# Substitutions in a nanobody against a Ferrimonas DUF3081 protein

Target, a DUF3081 domain-containing protein from Ferrimonas: MSERIDVAPALHAVQLVIENGEVCPQGYKFEGFVADSDNDGYNVSLSHGAVELSIGFHNAYTLKSPNDAATERFLDCINQLLAGKKQGWVSH

Starting nanobody (VHH): QVQLQESGGGLVQAGGSLRLSCVASGRTIERDRNVWFRQAPGKERKFVAAIVFSLPLYAESVKGRFTISRDNAKNTVHLQMNSLKPEDTAVYYCHSENLYTGEYYWGKGTQVTVSS

Computed backbone of the complex, before any changes:
């Protein structure tokens, strides 16, 4: 079992996807990610490929992933998205 | 000691506006998820709005009427409430949750009463 997922990078990715993405039936899509927020809840979701991360109250989360390699790739994709922001692509 | 102090509640006529403030002391809230909840008498506490980094999130019942913002220099979260309705009557609670440590805190609440 992998280490606990840090929710702060994932929440930052949700922000970037919603701010920069296109509306689609599942929420907002950007750079291969789909992000959404729940109407009457405190929850947000972020997905890329076969992996979906749902983040709720008090940083509780649920991860749907087919295997550890897919999870690792998902986390790498988050880091790449955040690194793109720091390098000055789309931040404002 | 970390404290959250709400202010700005009161009695207002339907259609009116109020601006709630939540001032935090004992910690910097810039890296927190900052949330407003509300609780009507005899009801469960319900989500109203949140700001995480620069992303505002709203309950559907308040979209277009309420605006959440954070002033990092003053360590304060605001909730601008416009076009108020009697169903917005509740105690409004400030909640702050650190995104890295998971530590969280609640304010004591401020009463908002909207008369018809």
């Amino acid at each position: 079992m992998s280490e606990r997922i840090d929710v702060a990078p994932a929440l930052h990715a949700v922000q970037l996807v919603i701010e920069n993405g296109e509306v689609c039936p599942q929420g907002y899509k950007f750079e291969g990610f789909v992000a959404d927020s729940d109407n009457d809840g405190y929850n947000v979701s972020l997905s890329h490929g076969a992996v979906e991360l749902s983040i709720g109250f008090h940083n509780a989360y649920t991860l749907k992933s087919p295997n550890d390699a897919a999870t690792e790739r998902f986390l790498d994709c988050i880091n790449q998205l955040l690194a793109g922001k720091k390098q000055g692509w789309v931040s404002h | 000691q970390v404290q959250l102090q709400e202010s700005g509640g009161g009695l207002v006529q339907a259609g009116g506006s109020l601006r709630l403030s939540c001032v935090a002391s004992g910690r910097t809230i810039e890296r927190d998820r900052n949330v407003w909840f509300r609780q009507a008498p005899g009801k469960e506490r319900k989500f109203v709005a949140a700001i995480v980094f620069s992303l505002p999130l709203y309950a559907e019942s308040v979209k277009g009427r309420f605006t959440i913002s954070r002033d990092n220099a003053k360590n304060t979260v605001h909730l601008q409430m416009n076009s108020l309705k009697p169903e917005d009557t509740a105690v409004y609670y400030c909640h702050s949750e650190n995104l890295y440590t998971g530590e969280y805190y609640w304010g004591k609440g401020t009463q908002v009463t909207v008369s018809s």

The target site spans a helical face (Ala8, Leu11, His12, Gln15, Ile18, Glu19), strand residues (Ser37, Val44, Ile55 to Phe57) and loops (Asn39 to Asn43, His58, Asn59). Numbering is sequential along each chain, not by an antibody scheme. All structures and binding effects are computed, not measured. Each candidate is compared with the parent, the best design so far. Substitutions are always in the nanobody.

## 1. R33F and V35I

With R33F and V35I in CDR1, the candidate is a poorer predicted binder. The parent's Arg33 hydrogen-bonds to the target's Gly56 backbone, while its Val35 has no steady contact. Phenylalanine cannot make that bond, but the new pose is too uncertain to implicate either substitution.

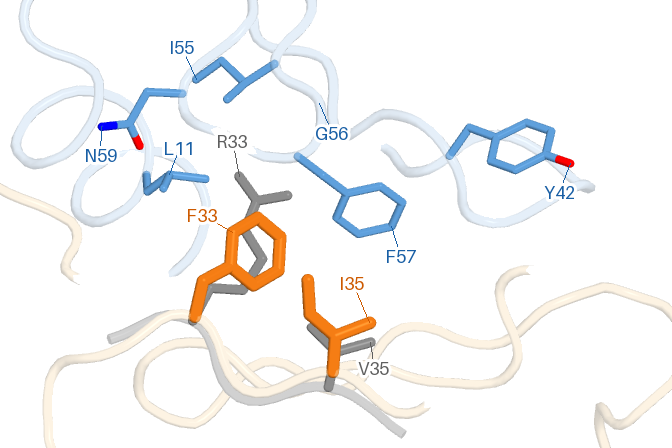
R33F and V35I near target Gly56 and Phe57, with old side chains gray, new ones orange and target residues blue. Dashes in these pictures mark polar contacts in a single prediction; the discussion ignores those that don't recur across predictions.

## 2. E97F and Y104S

E97F and Y104S in CDR3 give a far poorer predicted binder. Both original residues lie against target His58, and Glu97 also bonds to the target backbone at His58 and Asn59. Removing a carboxylate and a ring together may undo this grip; no reliable pose emerges.

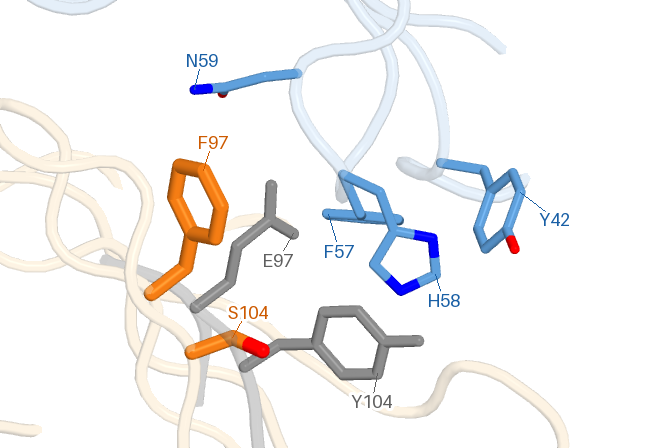
E97F and Y104S with target Phe57, His58 and Asn59.

## 3. G102K

G102K in CDR3 leaves predicted binding about the same. Glycine and lysine both only graze target Asn59, suggesting a peripheral position. The parent stays.

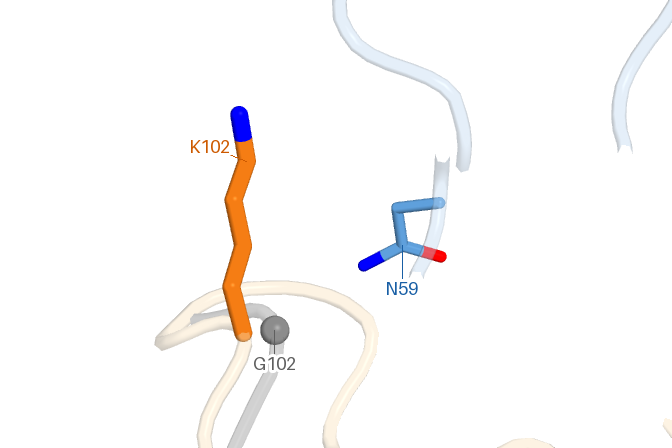
G102K beside target Asn59.

## 4. R33E

R33E alone makes a far poorer predicted binder, with no dependable pose. Glutamate reverses the charge and cannot donate arginine's hydrogen bond to the target's Gly56 backbone. An acid probably also suits the neighborhood of target Leu11 and Ile55 badly.

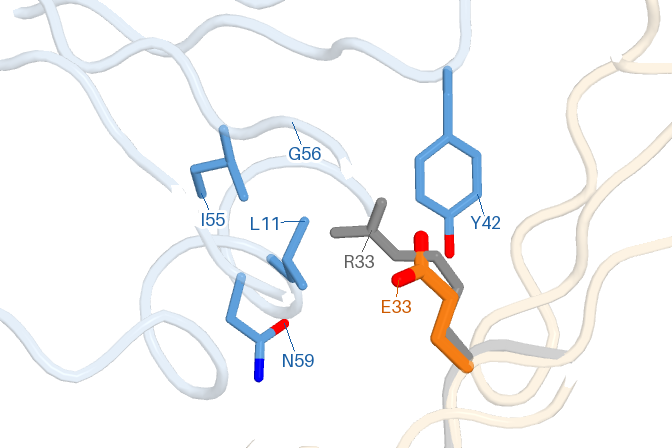
R33E laid onto the parent's pose, near target Leu11, Ile55 and Gly56.

## 5. E97D and L99V

The CDR3 pair E97D and L99V yields a better predicted binder and becomes the parent. The shorter Asp97 keeps the bond to the target's His58 backbone, drops the one to Asn59 and adds packing on target Phe57. Val99 covers target Ala8 and Leu11, as leucine did. Nanobody Ser54 loses its backbone bond to target Gln15. Two shorter side chains may let the loop sit closer, though their contributions cannot be separated.

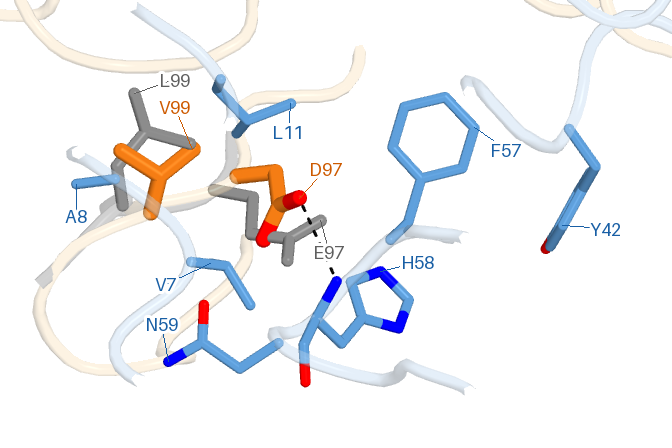
E97D and L99V with target Ala8, Leu11, Phe57 and His58.

## 6. L57R

A far poorer predicted binder results from L57R in CDR2. The parent's Leu57 rests on target Ser37, near Ile18 and Val44. The candidate has no trustworthy pose, perhaps because a long, charged chain fits this partly nonpolar spot poorly.

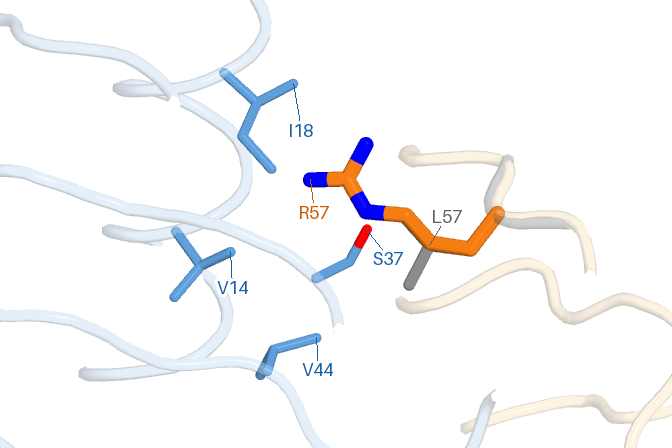
L57R laid onto the parent's pose, near target Ile18, Ser37 and Val44.

## 7. D97Y and Y100N

Combining D97Y and Y100N in CDR3 gives a far poorer predicted binder. The pair removes both the carboxylate that bonds to the target's His58 backbone and the ring that covers target Ala8. The model cannot place the candidate confidently, and either loss could matter.

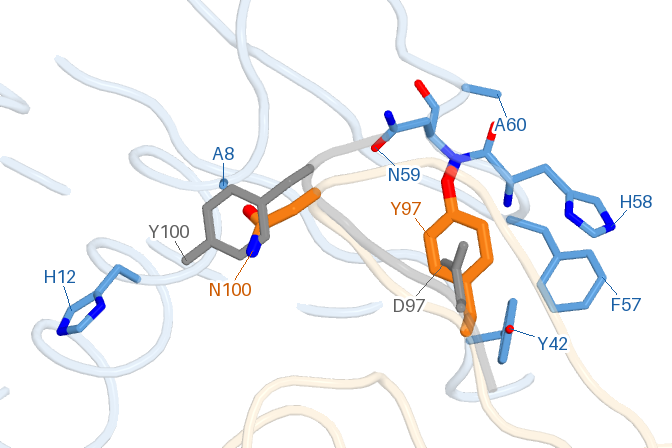
D97Y and Y100N with target Ala8, His12 and His58.

## 8. H95Y

The CDR3 candidate H95Y is a poorer predicted binder. Like histidine, tyrosine packs against and hydrogen-bonds to target His58, and it also reaches target Phe57. The nanobody framework gains contact with target Asn39 and Asp40, while nanobody Asp97 stops packing on His58. The contacts do not clearly explain the decline.

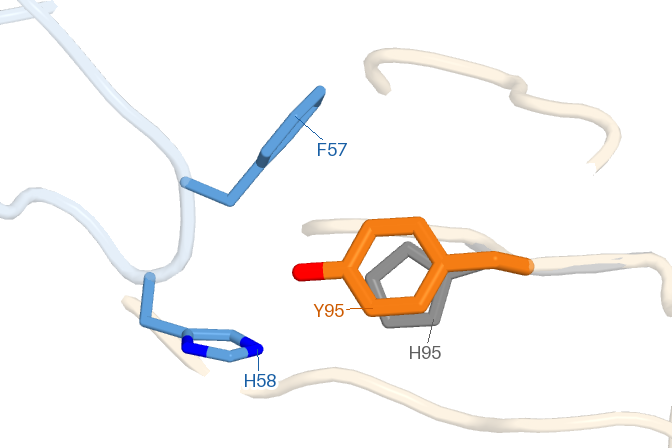
H95Y against target Phe57 and His58.

## 9. F53I and D97I

F53I in CDR2 with D97I in CDR3 produces a poorer predicted binder. Ile53 keeps phenylalanine's contacts with target Leu11 and His12 and adds Gln15. Ile97 still touches target His58 but gives up the backbone bond and target Phe57, and nanobody Ser54 loses target Glu19. These lost hydrogen bonds may outweigh new contacts along the target's Asp40 to Tyr42 loop.

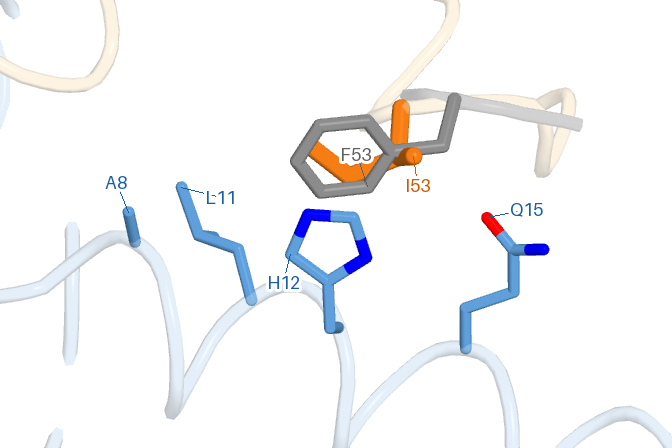
F53I against target Leu11, His12 and Gln15.

## 10. R33W

With R33W, the candidate is about as good a predicted binder as the parent, which stays. Arginine packs on target Leu11 and Phe57 and bonds to the Gly56 backbone; tryptophan packs on Leu11 and Tyr42 and bonds to Asn59. CDR2 gains contact with target Tyr42 and Val44 but loses Ile18, and its Ser54 trades side-chain bonds to target Gln15 and Glu19 for a backbone bond to Gln15. Gains and losses appear to cancel.

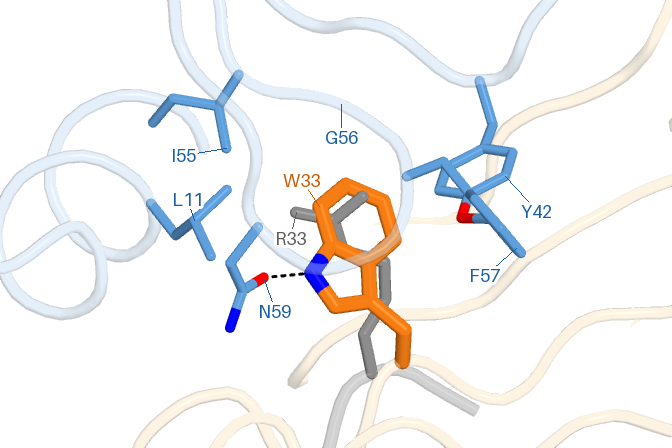
R33W among target Leu11, Tyr42, Phe57 and Asn59.

## 11. L57F and Y104E

L57F in CDR2 and Y104E in CDR3 make a far poorer predicted binder, without a settled pose. The leucine on target Ser37 becomes bulkier, and the ring on target His58 becomes an acid. Crowding, lost packing or both could be responsible.

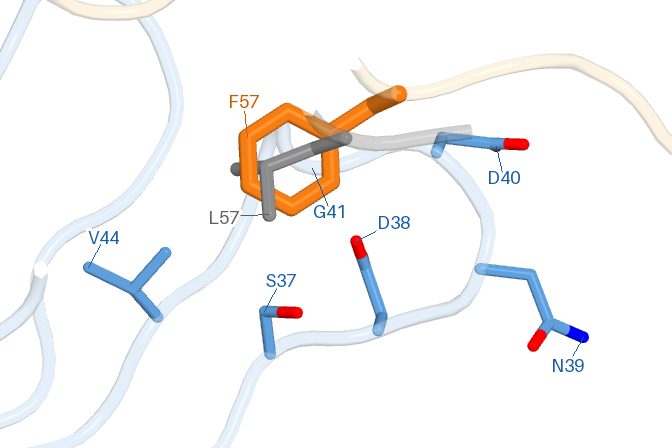
L57F near target Ser37, Gly41 and Val44.

## 12. F53V and Y100N

The candidate carrying F53V and Y100N is a far poorer predicted binder. Val53 retains target Leu11 and His12 and adds Gln15, but Asn100 only brushes target Asp6 and Ala8, where tyrosine packed on Ala8. Nanobody His95 also lets go of target His58. Y100N appears in candidate 7 too, which casts suspicion on losing this ring without isolating it.

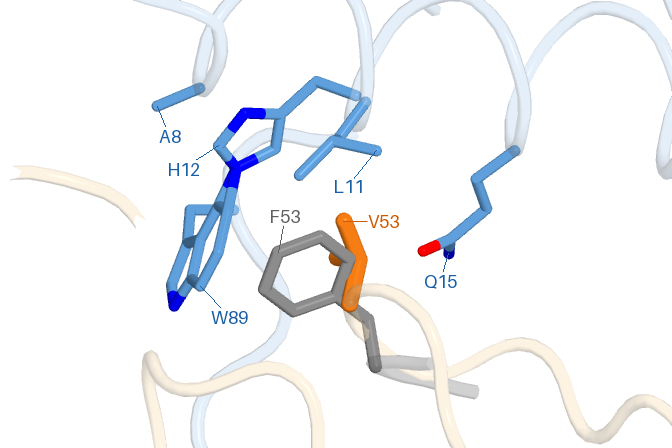
F53V against target Leu11, His12 and Gln15.

## 13. S54G and D97E

Together, S54G in CDR2 and D97E give a poorer predicted binder. Glycine lacks the hydroxyl that bonded to target Gln15 and Glu19. Glu97 bonds to target Tyr42 and the His58 and Asn59 backbone, but lacks aspartate's packing on target Phe57. Its extra bonds apparently do not cover these losses.

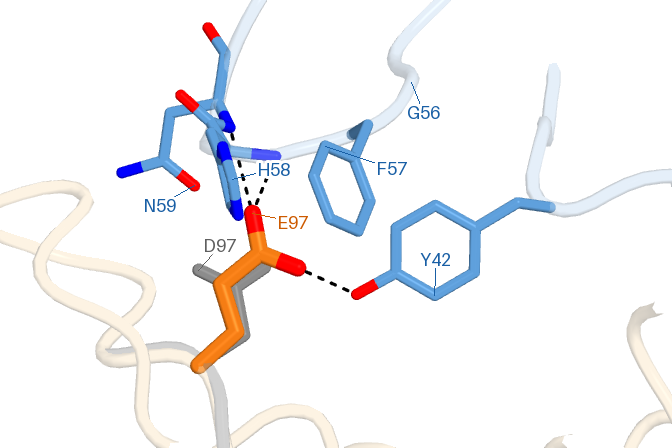
D97E with target Tyr42, Phe57, His58 and Asn59.

## 14. H95N and Y100V

H95N plus Y100V is a far poorer predicted binder, and its placement is uncertain. The parent's His95 packs and bonds at target His58, and its Tyr100 covers target Ala8. Replacing both rings with smaller groups plausibly weakens both ends of the CDR3 footprint.

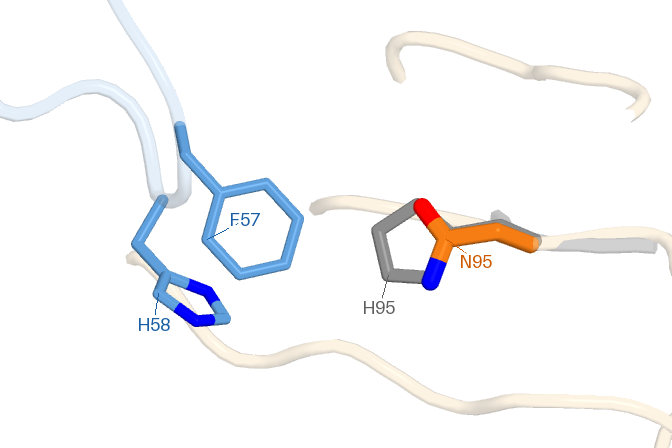
H95N beside target Phe57 and His58.

## 15. R33W and N34D

R33W with N34D in CDR1 gives a better predicted binder, and both are carried forward. In place of arginine's backbone bond, Trp33 spreads across target Leu11, Val44, Ile55, Gly56 and Phe57, a largely nonpolar patch suited to an indole. Nanobody Tyr100 gains a bond to target His12, while Ser54 loses target Glu19 and His95 stops packing on target His58.

Neither Asn34 nor Asp34 steadily touches the target. Yet R33W alone is neutral on the same parent, so N34D makes the difference, possibly by shaping the loop that presents the tryptophan.

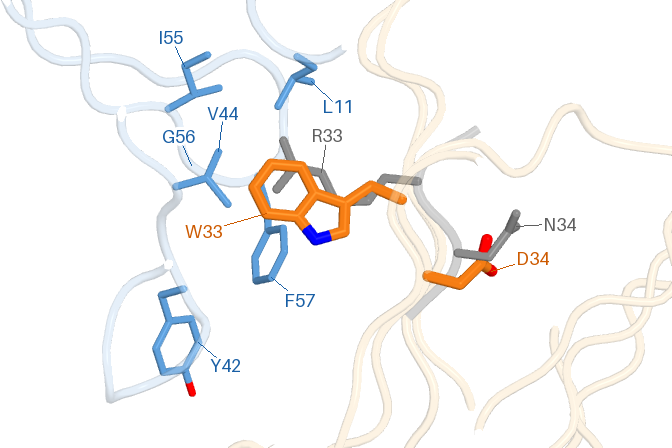
R33W and N34D with target Leu11, Val44, Ile55 and Phe57.

## 16. V35T

V35T in CDR1 is a better predicted binder and becomes the parent. Valine packs on target Phe57, whereas the similarly shaped but polar threonine hardly reaches it. The contacts do not account for the gain.

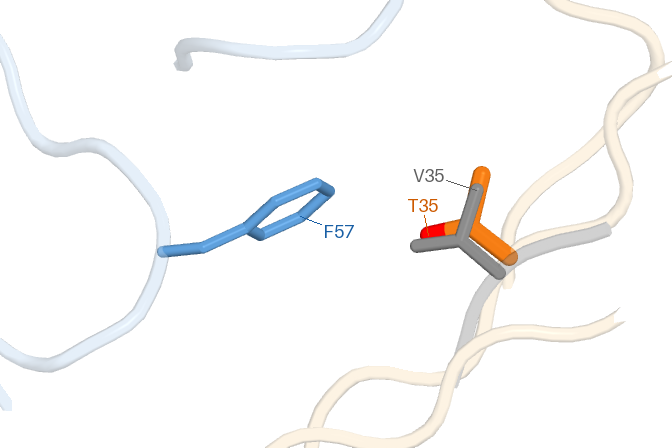
V35T beside target Phe57.

## 17. L57S

L57S makes a poorer predicted binder. Serine scarcely meets target Ser37, where leucine packed, so the smaller side chain probably leaves a gap.

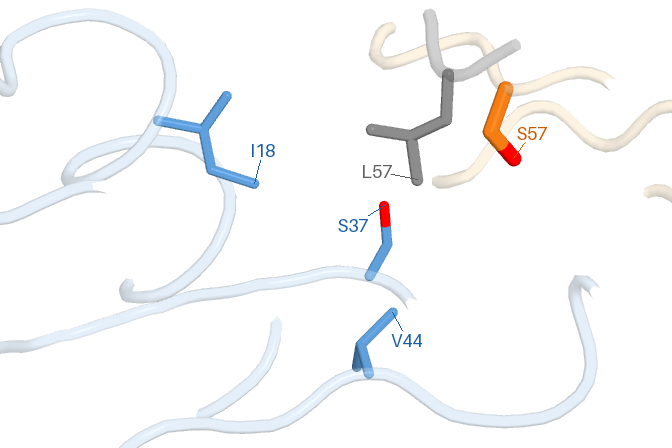
L57S near target Ile18, Ser37 and Val44.

## 18. D97Y and Y100E

A poorer predicted binder comes from D97Y and Y100E. Tyr97 packs on target His58 and Asn59 and bonds to Asn59, but lacks aspartate's Phe57 contact and His58 backbone bond. Glu100 largely gives up tyrosine's hold on target Ala8 and His12. Nanobody Trp33, Phe37 and Phe47 also lose contacts, suggesting a shifted pose that neither substitution alone can be blamed for.

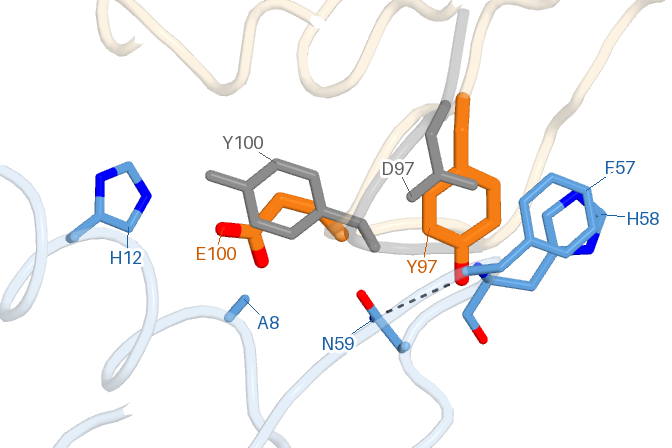
D97Y and Y100E with target Ala8, His12, His58 and Asn59.

## The final design

Candidate 16 is the best overall, carrying R33W, N34D, V35T, E97D and L99V. It is a far better predicted binder than the start, with a confidently modelled interface.

Final nanobody: QVQLQESGGGLVQAGGSLRLSCVASGRTIERDWDTWFRQAPGKERKFVAAIVFSLPLYAESVKGRFTISRDNAKNTVHLQMNSLKPEDTAVYYCHSDNVYTGEYYWGKGTQVTVSS

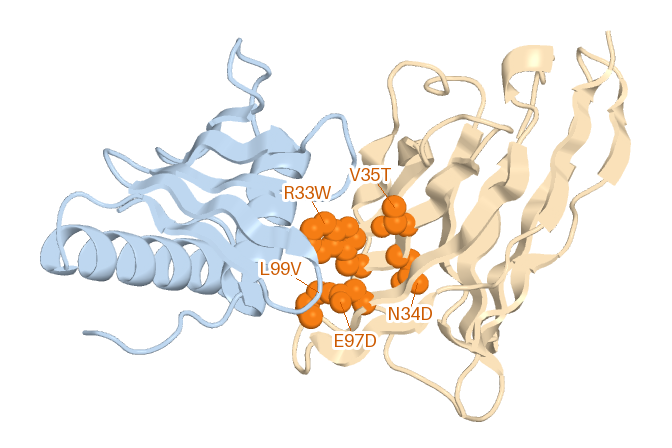
The final complex, with the target pale blue, the nanobody pale orange and side chains that differ from the start as orange spheres.

## What this target wants

The predictions favor nanobody Trp33 on the patch formed by target Leu11, Tyr42 to Val44 and Ile55 to Phe57, provided Asp34 accompanies it. Thr35 helps for reasons the contacts leave open. Framework Phe37 and Phe47, never varied, cover target Phe57 and Asp40 to Tyr42.

Along the target helix, the favored nanobody offers nonpolar Phe53, Leu55 and Val99, a Ser54 hydroxyl for target Gln15, and a Tyr100 ring spanning target Ala8 and His12. Around target Phe57 and His58, it offers His95, the short acid Asp97 and aromatic Tyr104. At target Ser37, nanobody Leu57 fares better than the larger or smaller replacements tried. Nanobody position 102 tolerates lysine.

Single substitutions argue against glutamate at nanobody position 33, arginine or serine at 57, and tyrosine at 95. Hydrophobic or aromatic residues at 97, and removing Phe53, Ser54, Tyr100 or Tyr104, also look unfavorable, though that evidence comes only from paired substitutions.